Researcher: The target is large ribosomal subunit protein eL30 from the TACK group: MSSEVESELYLASKSGKVILGAKKVIRQLKSGNNPKLVVLASNIPEELRMELEYLSKLAGVPIYKYPGKSLDLGRAFKRPFFVSAAAIMEEGESRIIDVLRKLEESR

The starting nanobody, numbered sequentially along its chain, is: EVQLVESGGGVVQPGRSLRLSCAASGFTFFDYNMHWVRQAPGKGLEWIGNIDEGGKPSYNPSLKSLVTISRDDSTNTLYLQMNSLRAEDTAIYYCARESYVILIPGYWGKGTLVTVSS

Predicted structure:
């Protein structure tokens, strides 16, 4: 389950366009440059989580609550730093949106 | 099967109030955060607000004074009270269950149309 999602997240970063970092994602949303998807790590600080969820909801941008921590999300993107939030701006070859839709439907 | 069925839409005069209902089945309703969203003709989705499993609501600031979200866990029903309706409130209104994902269609209802006639 998480490995398929993580593989598709990585593929989006390689073949599409991904922004890593909660403050960077907040800036994107405030500028009106809306992502296709916002991803939040499970241990994102509460104030940042509330702001990202709020801005994303107002912009109509889907939000994925990644079950791993910011260390795990950083690893999923194959980066040596913590990632509390990420934004998929362009999916490229990734099927992340479809994978998440199927996950949601199966619940 | 997870199902969400919205009702209570219709044609209303400006300035009036309307209460929408969302009947939930196929899951343990009281365990889930629930959302209301709407889509006006030719526009994107607008988030109205949500209510958590403890009954605490949160609202889109532009709508906060006009709407109230409540839930009745004994009847598995989510409610949206709308007051002082305006023509710009004309939209299809959807209820949605929050799970791993927020705002991806999958556990939304079919929606209920609210038309505010001028």
């Amino acid at each position: 389950m998480s490995s398929e999602v993580e593989s598709e997240l990585y593929l989006a970063s390689k073949s599409g366009k991904v922004i890593l970092g909660a403050k960077k994602v907040i800036r994107q949303l405030k500028s009106g440059n809306n992502p296709k998807l916002v991803v939040l790590a499970s241990n994102i600080p509460e104030e940042l989580r509330m702001e990202l969820e709020y801005l994303s909801k107002l912009a109509g941008v889907p939000i994925y609550k990644y079950p791993g921590k910011s260390l795990d999300l950083g690893r999923a993107f194959k980066r040596p730093f913590f990632v509390s939030a990420a934004a998929i701006m362009e999916e490229g070859e990734s099927r992340i949106i479809d994978v998440l839709r199927k996950l949601e439907e199966s619940r | 099967e997870v199902q969400l069925v919205e009702s209570g839409g219709g044609v209303v005069q400006p300035g009036r109030s309307l209460r929408l209902s969302c009947a939930a089945s196929g899951f343990t309703f009281f365990d889930y955060n629930m959302h209301w969203v709407r889509q006006a003709p030719g526009k994107g989705l607008e988030w109205i607000g949500n209510i958590d499993e403890g009954g605490k609501p949160s609202y889109n600031p532009s709508l906060k004074s006009l709407v109230t979200i409540s839930r009745d866990d004994s009847t598995n029903t989510l409610y949206l009270q709308m007051n002082s309706l305006r023509a710009e409130d004309t939209a299809i209104y959807y209820c949605a269950r929050e799970s791993y994902v927020i705002l991806i269609p999958g556990y939304w209802g079919k929606g209920t149309l609210v038309t505010v006639s001028s």

Modeller: Every structure and binding effect we discuss is predicted by computation, not measured.

Researcher: What do Y100Q and I102L do together in the binder's CDR3?

Modeller: The predicted effect is negative, so the starting design remains the parent. There, binder Y100 lies against target Y64, L103 and R107, and binder I102 against target K57 and I63. Both also hydrogen-bond backbone to backbone with a target strand. The mutant has no reliable placement, and neither mutation can be blamed alone.

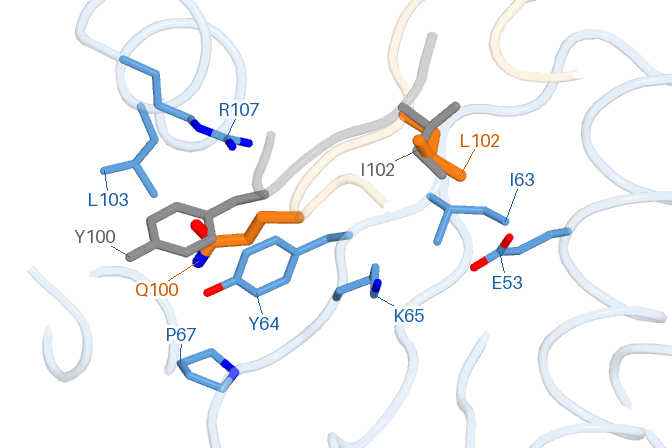
Y100Q and I102L near target I63, Y64 and K65, with old side chains gray, new ones orange and target residues blue. Only one of the repeated predictions is pictured each time, with dashes for its possible hydrogen bonds; the description keeps to bonds found in a majority of the models.

Researcher: What about E53T in CDR2 with R97K in CDR3?

Modeller: This is expected to be a stronger binder and becomes the parent. Binder position 53 makes no lasting contact either way, while K97 loses the arginine's faint touch on target E104 and R107. The contacts don't explain the gain.

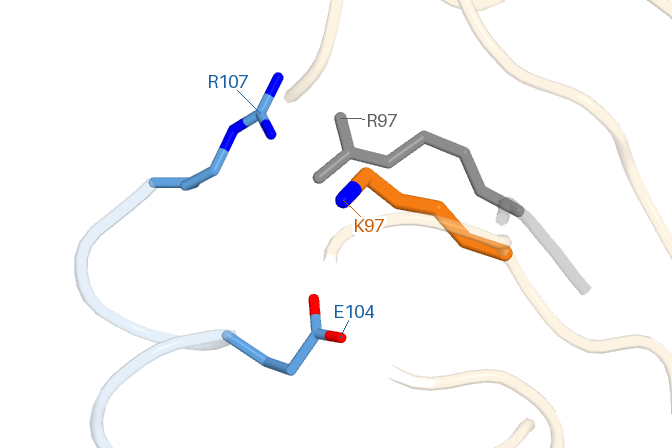
R97K beside target E104 and R107.

Researcher: And S99G, in CDR3?

Modeller: The predicted effect is large and positive, so it is carried forward. Glycine gives up serine's hydrogen bond to target E104 but keeps the backbone bond to target K65. Binder I102 now reaches target E53, and binder P105 meets target I97. Removing the side chain may let the loop settle more closely.

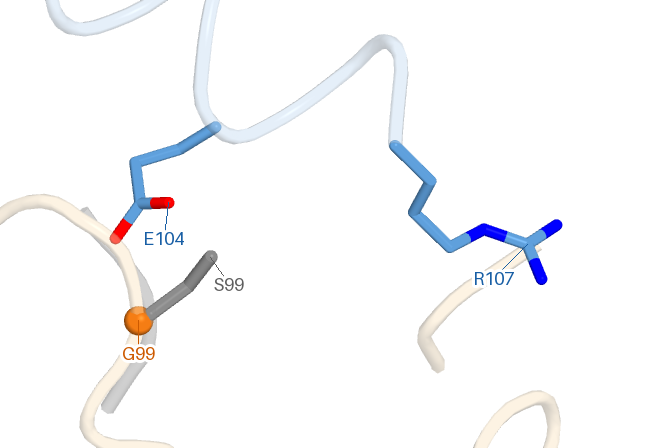
S99G with target E104 and R107.

Researcher: How does G99A compare?

Modeller: It is expected to be a much weaker binder, and glycine stays. The parent's backbone bonds to target K65 here, but the alanine design cannot be placed with confidence. Perhaps even a methyl group crowds the site, or the loop needs backbone angles that favor glycine.

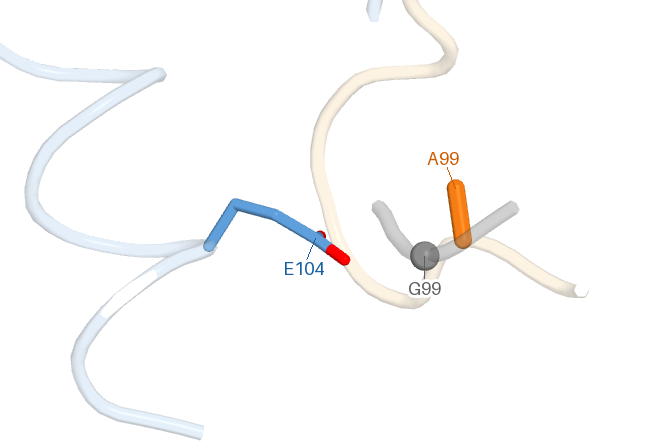
G99A next to target E104.

Researcher: What happens with V101H, further along the loop?

Modeller: The predicted effect is strongly negative. Valine, which is retained, rests against target Y64, L100 and E104, whereas histidine yields no dependable complex. A larger, polar ring probably fits this mostly hydrophobic patch poorly.

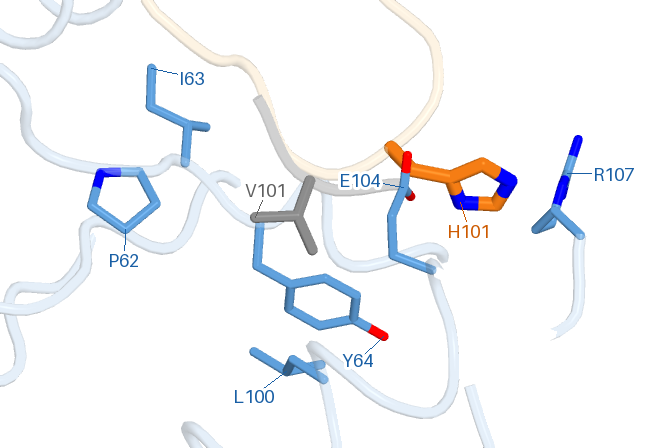
V101H among target Y64, L100 and E104.

Researcher: And its neighbor, with Y100R?

Modeller: A much weaker binder is expected, so the parent stands. Tyrosine contacts target Y64, L103 and E104, and with arginine no clear binding arrangement emerges. A flexible, charged chain seems a poor substitute for the flat ring.

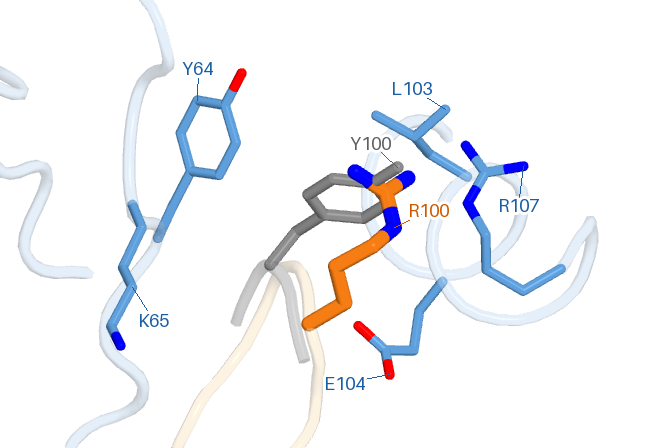
Y100R with target Y64, L103 and E104.

Researcher: Suppose we combine F30S in CDR1, K56S in CDR2, and K97R and I104T in CDR3.

Modeller: The predicted effect is positive, and all four pass into the parent. The restored binder R97 forms a salt bridge with target E104 and hydrogen-bonds to its backbone. Binder T104 keeps isoleucine's contact with target R101 and trades target L100 for E104, charged surroundings that may suit a polar residue. Binder positions 30 and 56 have no steady contacts before or after. No single mutation can take the credit.

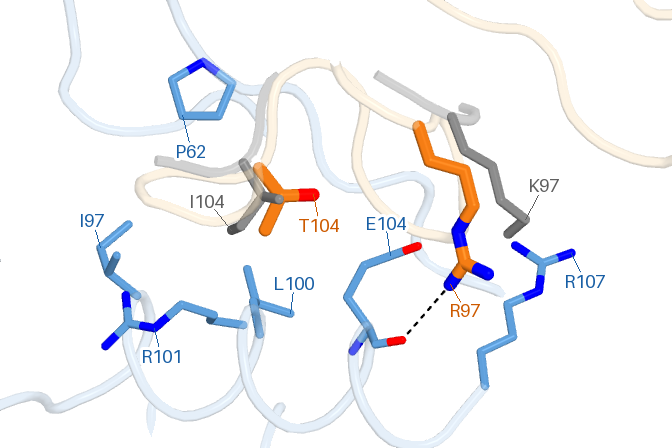
K97R and I104T near target L100, R101 and E104.

Researcher: What does Y32W do in CDR1?

Modeller: It is expected to make a far weaker binder and is dropped. Tyrosine only grazes target R107, yet tryptophan leaves the binder's placement uncertain. That slight contact doesn't account for so large a loss.

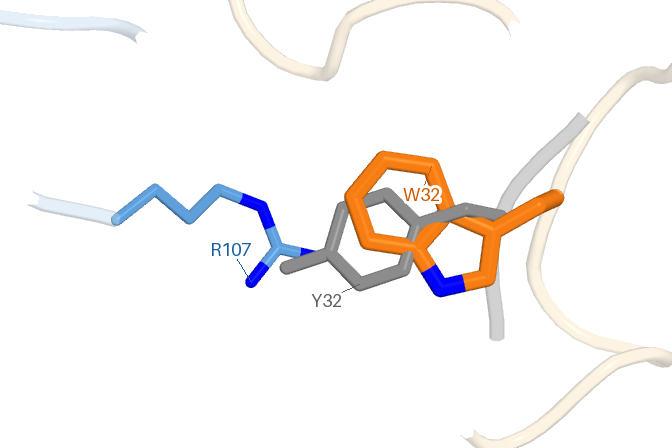
Y32W beside target R107.

Researcher: Back in CDR3, how about G99H with Y100Q?

Modeller: The pair has a strongly negative predicted effect and is not kept. Both parent residues make backbone hydrogen bonds to target K65 and E104, while the mutant has no trustworthy pose. Added bulk at 99, the missing ring at 100, or both could be responsible.

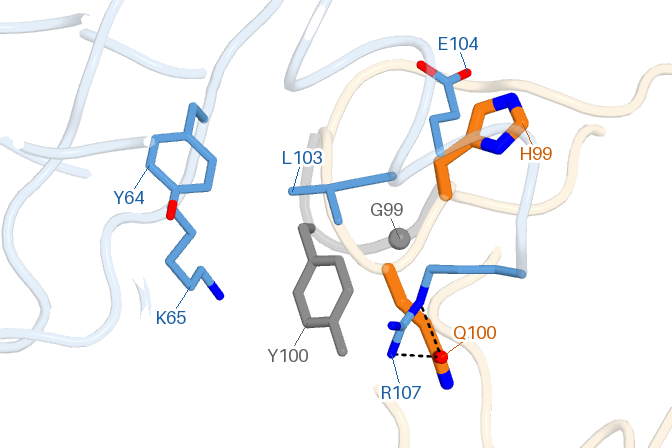
G99H and Y100Q with target Y64, K65 and E104.

Researcher: And G99I with Y107L, in the same loop?

Modeller: This design is expected to be much weaker than the parent, which stays. Isoleucine puts a branched side chain where glycine bonds to the target, and leucine replaces a ring lying on target E104 and E105. No convincing complex is predicted, and the two effects can't be separated.

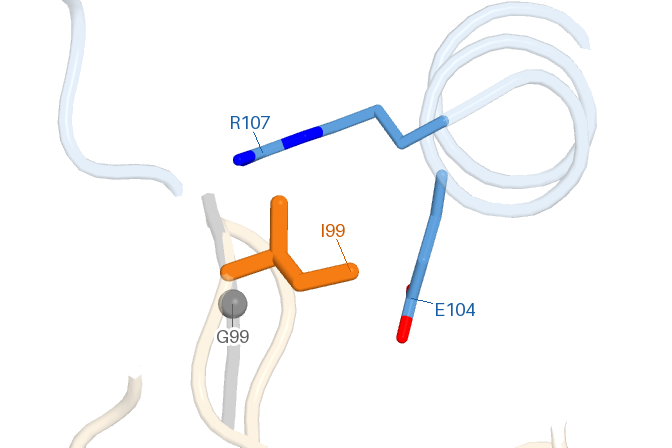
G99I near target E104 and R107.

Researcher: What comes of Y100K with T104I?

Modeller: A large negative effect is predicted, so neither is adopted. Lysine removes the ring that meets target Y64, L103 and R107, and isoleucine replaces the threonine beside target R101 and E104. The new contacts are unresolved. Earlier parents accommodate binder I104, which makes lysine the likelier cause.

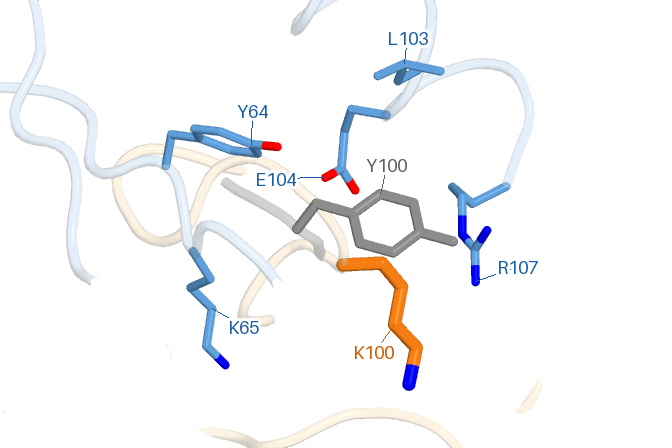
Y100K among target Y64, L103 and R107.

Researcher: Consider Y32K in CDR1 with R97K, L103W and G106R in CDR3.

Modeller: That is expected to be a far weaker binder, leaving the parent unchanged. Binder R97 supplies the salt bridge to target E104, and binder L103 sits on target G60. Binder Y32 and G106 just brush target R107 and R101, respectively. The mutant has no settled placement. New positive charges near those arginines might be repelled, and tryptophan might be too bulky.

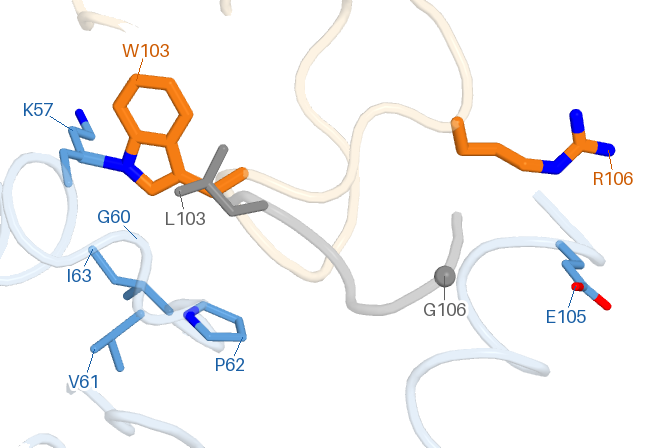
L103W and G106R with target K57, G60, P62 and E105.

Researcher: What about G99N, Y100K, I102L and G106E, all in CDR3?

Modeller: The predicted effect is strongly negative, and the set is discarded. The binder shifts, with its K100 barely reaching the target. Its residue 102 keeps the backbone pairing with target I63, but the side chain moves from target E53, K57 and I63 to P62, L100 and R101. Binder E106 gains a salt bridge to target R101, while binder R97 and E98 lose theirs to target E104 and K65. The new contacts apparently cannot make up for those lost.

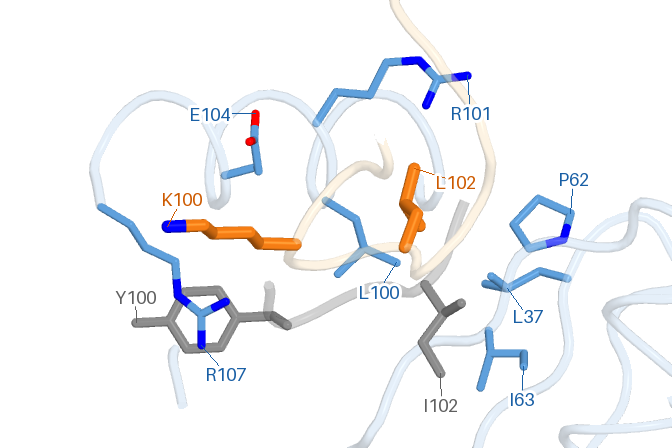
Y100K and I102L near target P62, I63, L100 and R101.

Researcher: How does Y100H fare alone?

Modeller: The predicted effect is about neutral, and the parent keeps tyrosine. Histidine preserves the backbone bonds to target K65 and E104 and still meets target L103, though not Y64 or R107. Target E104 loses its salt bridge to binder R97 and its bond to binder G99, but gains packing from binder V101. A flat ring may be what matters most here.

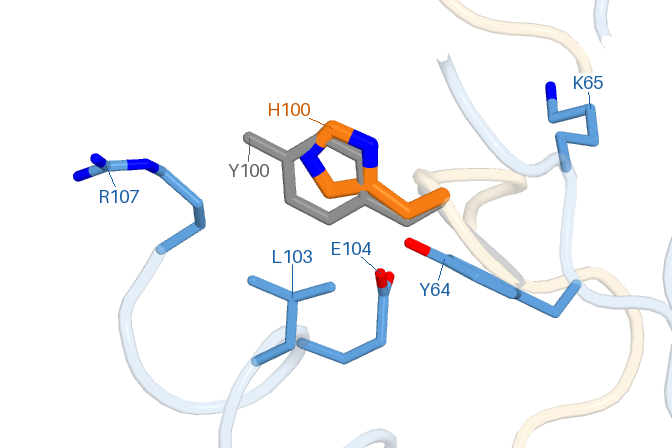
Y100H with target K65, L103 and E104.

Researcher: And Y107F, at the end of CDR3?

Modeller: It is expected to be a stronger binder and becomes the parent. Phenylalanine lies against target E104 and E105 just as tyrosine does. The hydroxyl appears dispensable, though the unchanged contacts don't show why removing it helps.

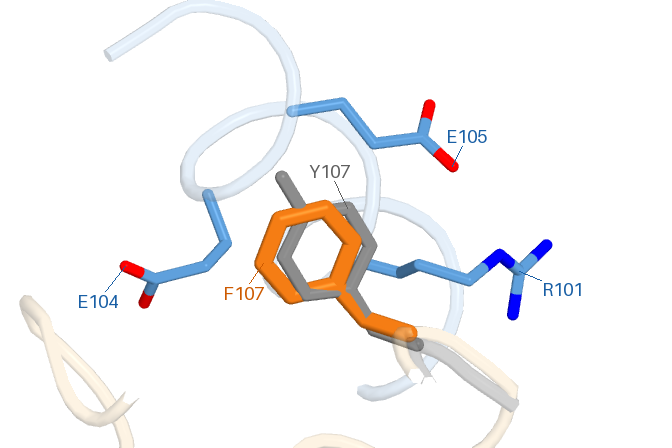
Y107F beside target E104 and E105.

Researcher: What do G99N, Y100K, I102L and T104I do to that parent?

Modeller: Their predicted effect is large and negative, so none is kept. The parent's residues 99, 100 and 102 hydrogen-bond to the target strand at K65 and I63, and its T104 touches target R101 and E104. The mutant cannot be positioned reliably, plausibly because the loop no longer fits along that strand.

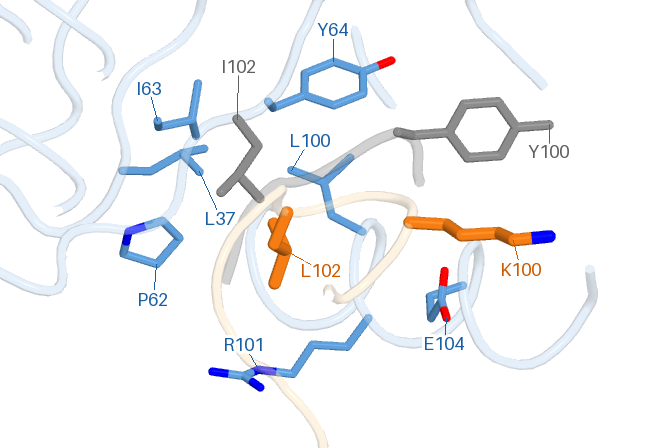
Y100K and I102L with target P62, I63, Y64 and L100.

Researcher: Which design comes out best overall?

Modeller: The one carrying F30S, E53T, K56S, S99G, I104T and Y107F, which is expected to be a much stronger binder than the start: EVQLVESGGGVVQPGRSLRLSCAASGFTFSDYNMHWVRQAPGKGLEWIGNIDTGGSPSYNPSLKSLVTISRDDSTNTLYLQMNSLRAEDTAIYYCAREGYVILTPGFWGKGTLVTVSS

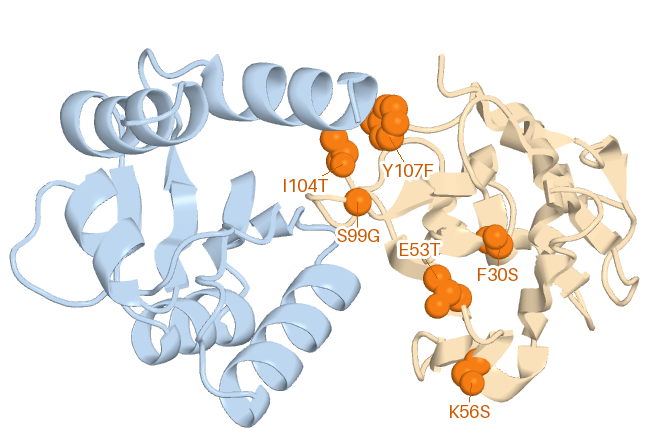
The final complex, with the target pale blue, the binder pale orange and side chains that differ from the start as orange spheres.

Researcher: So what does this target want from a binder?

Modeller: The predictions favor a CDR3 whose residues 100 and 102 pair their backbones with target K65 and I63. In the binder, they prefer glycine at 99, a tyrosine or histidine ring at 100, compact hydrophobic valine at 101 and phenylalanine at 107. Binder I102 and T104 belong to the favored arrangement, though neither is varied alone.

Around that core, binder R97 and E98 form modelled salt bridges with target E104 and K65, and framework W47, N60 and P61 cover the target helix bearing Y54, K57 and L58.

The predictions argue against a side chain at binder position 99, long charged residues at 100, histidine at 101 and tryptophan at 32.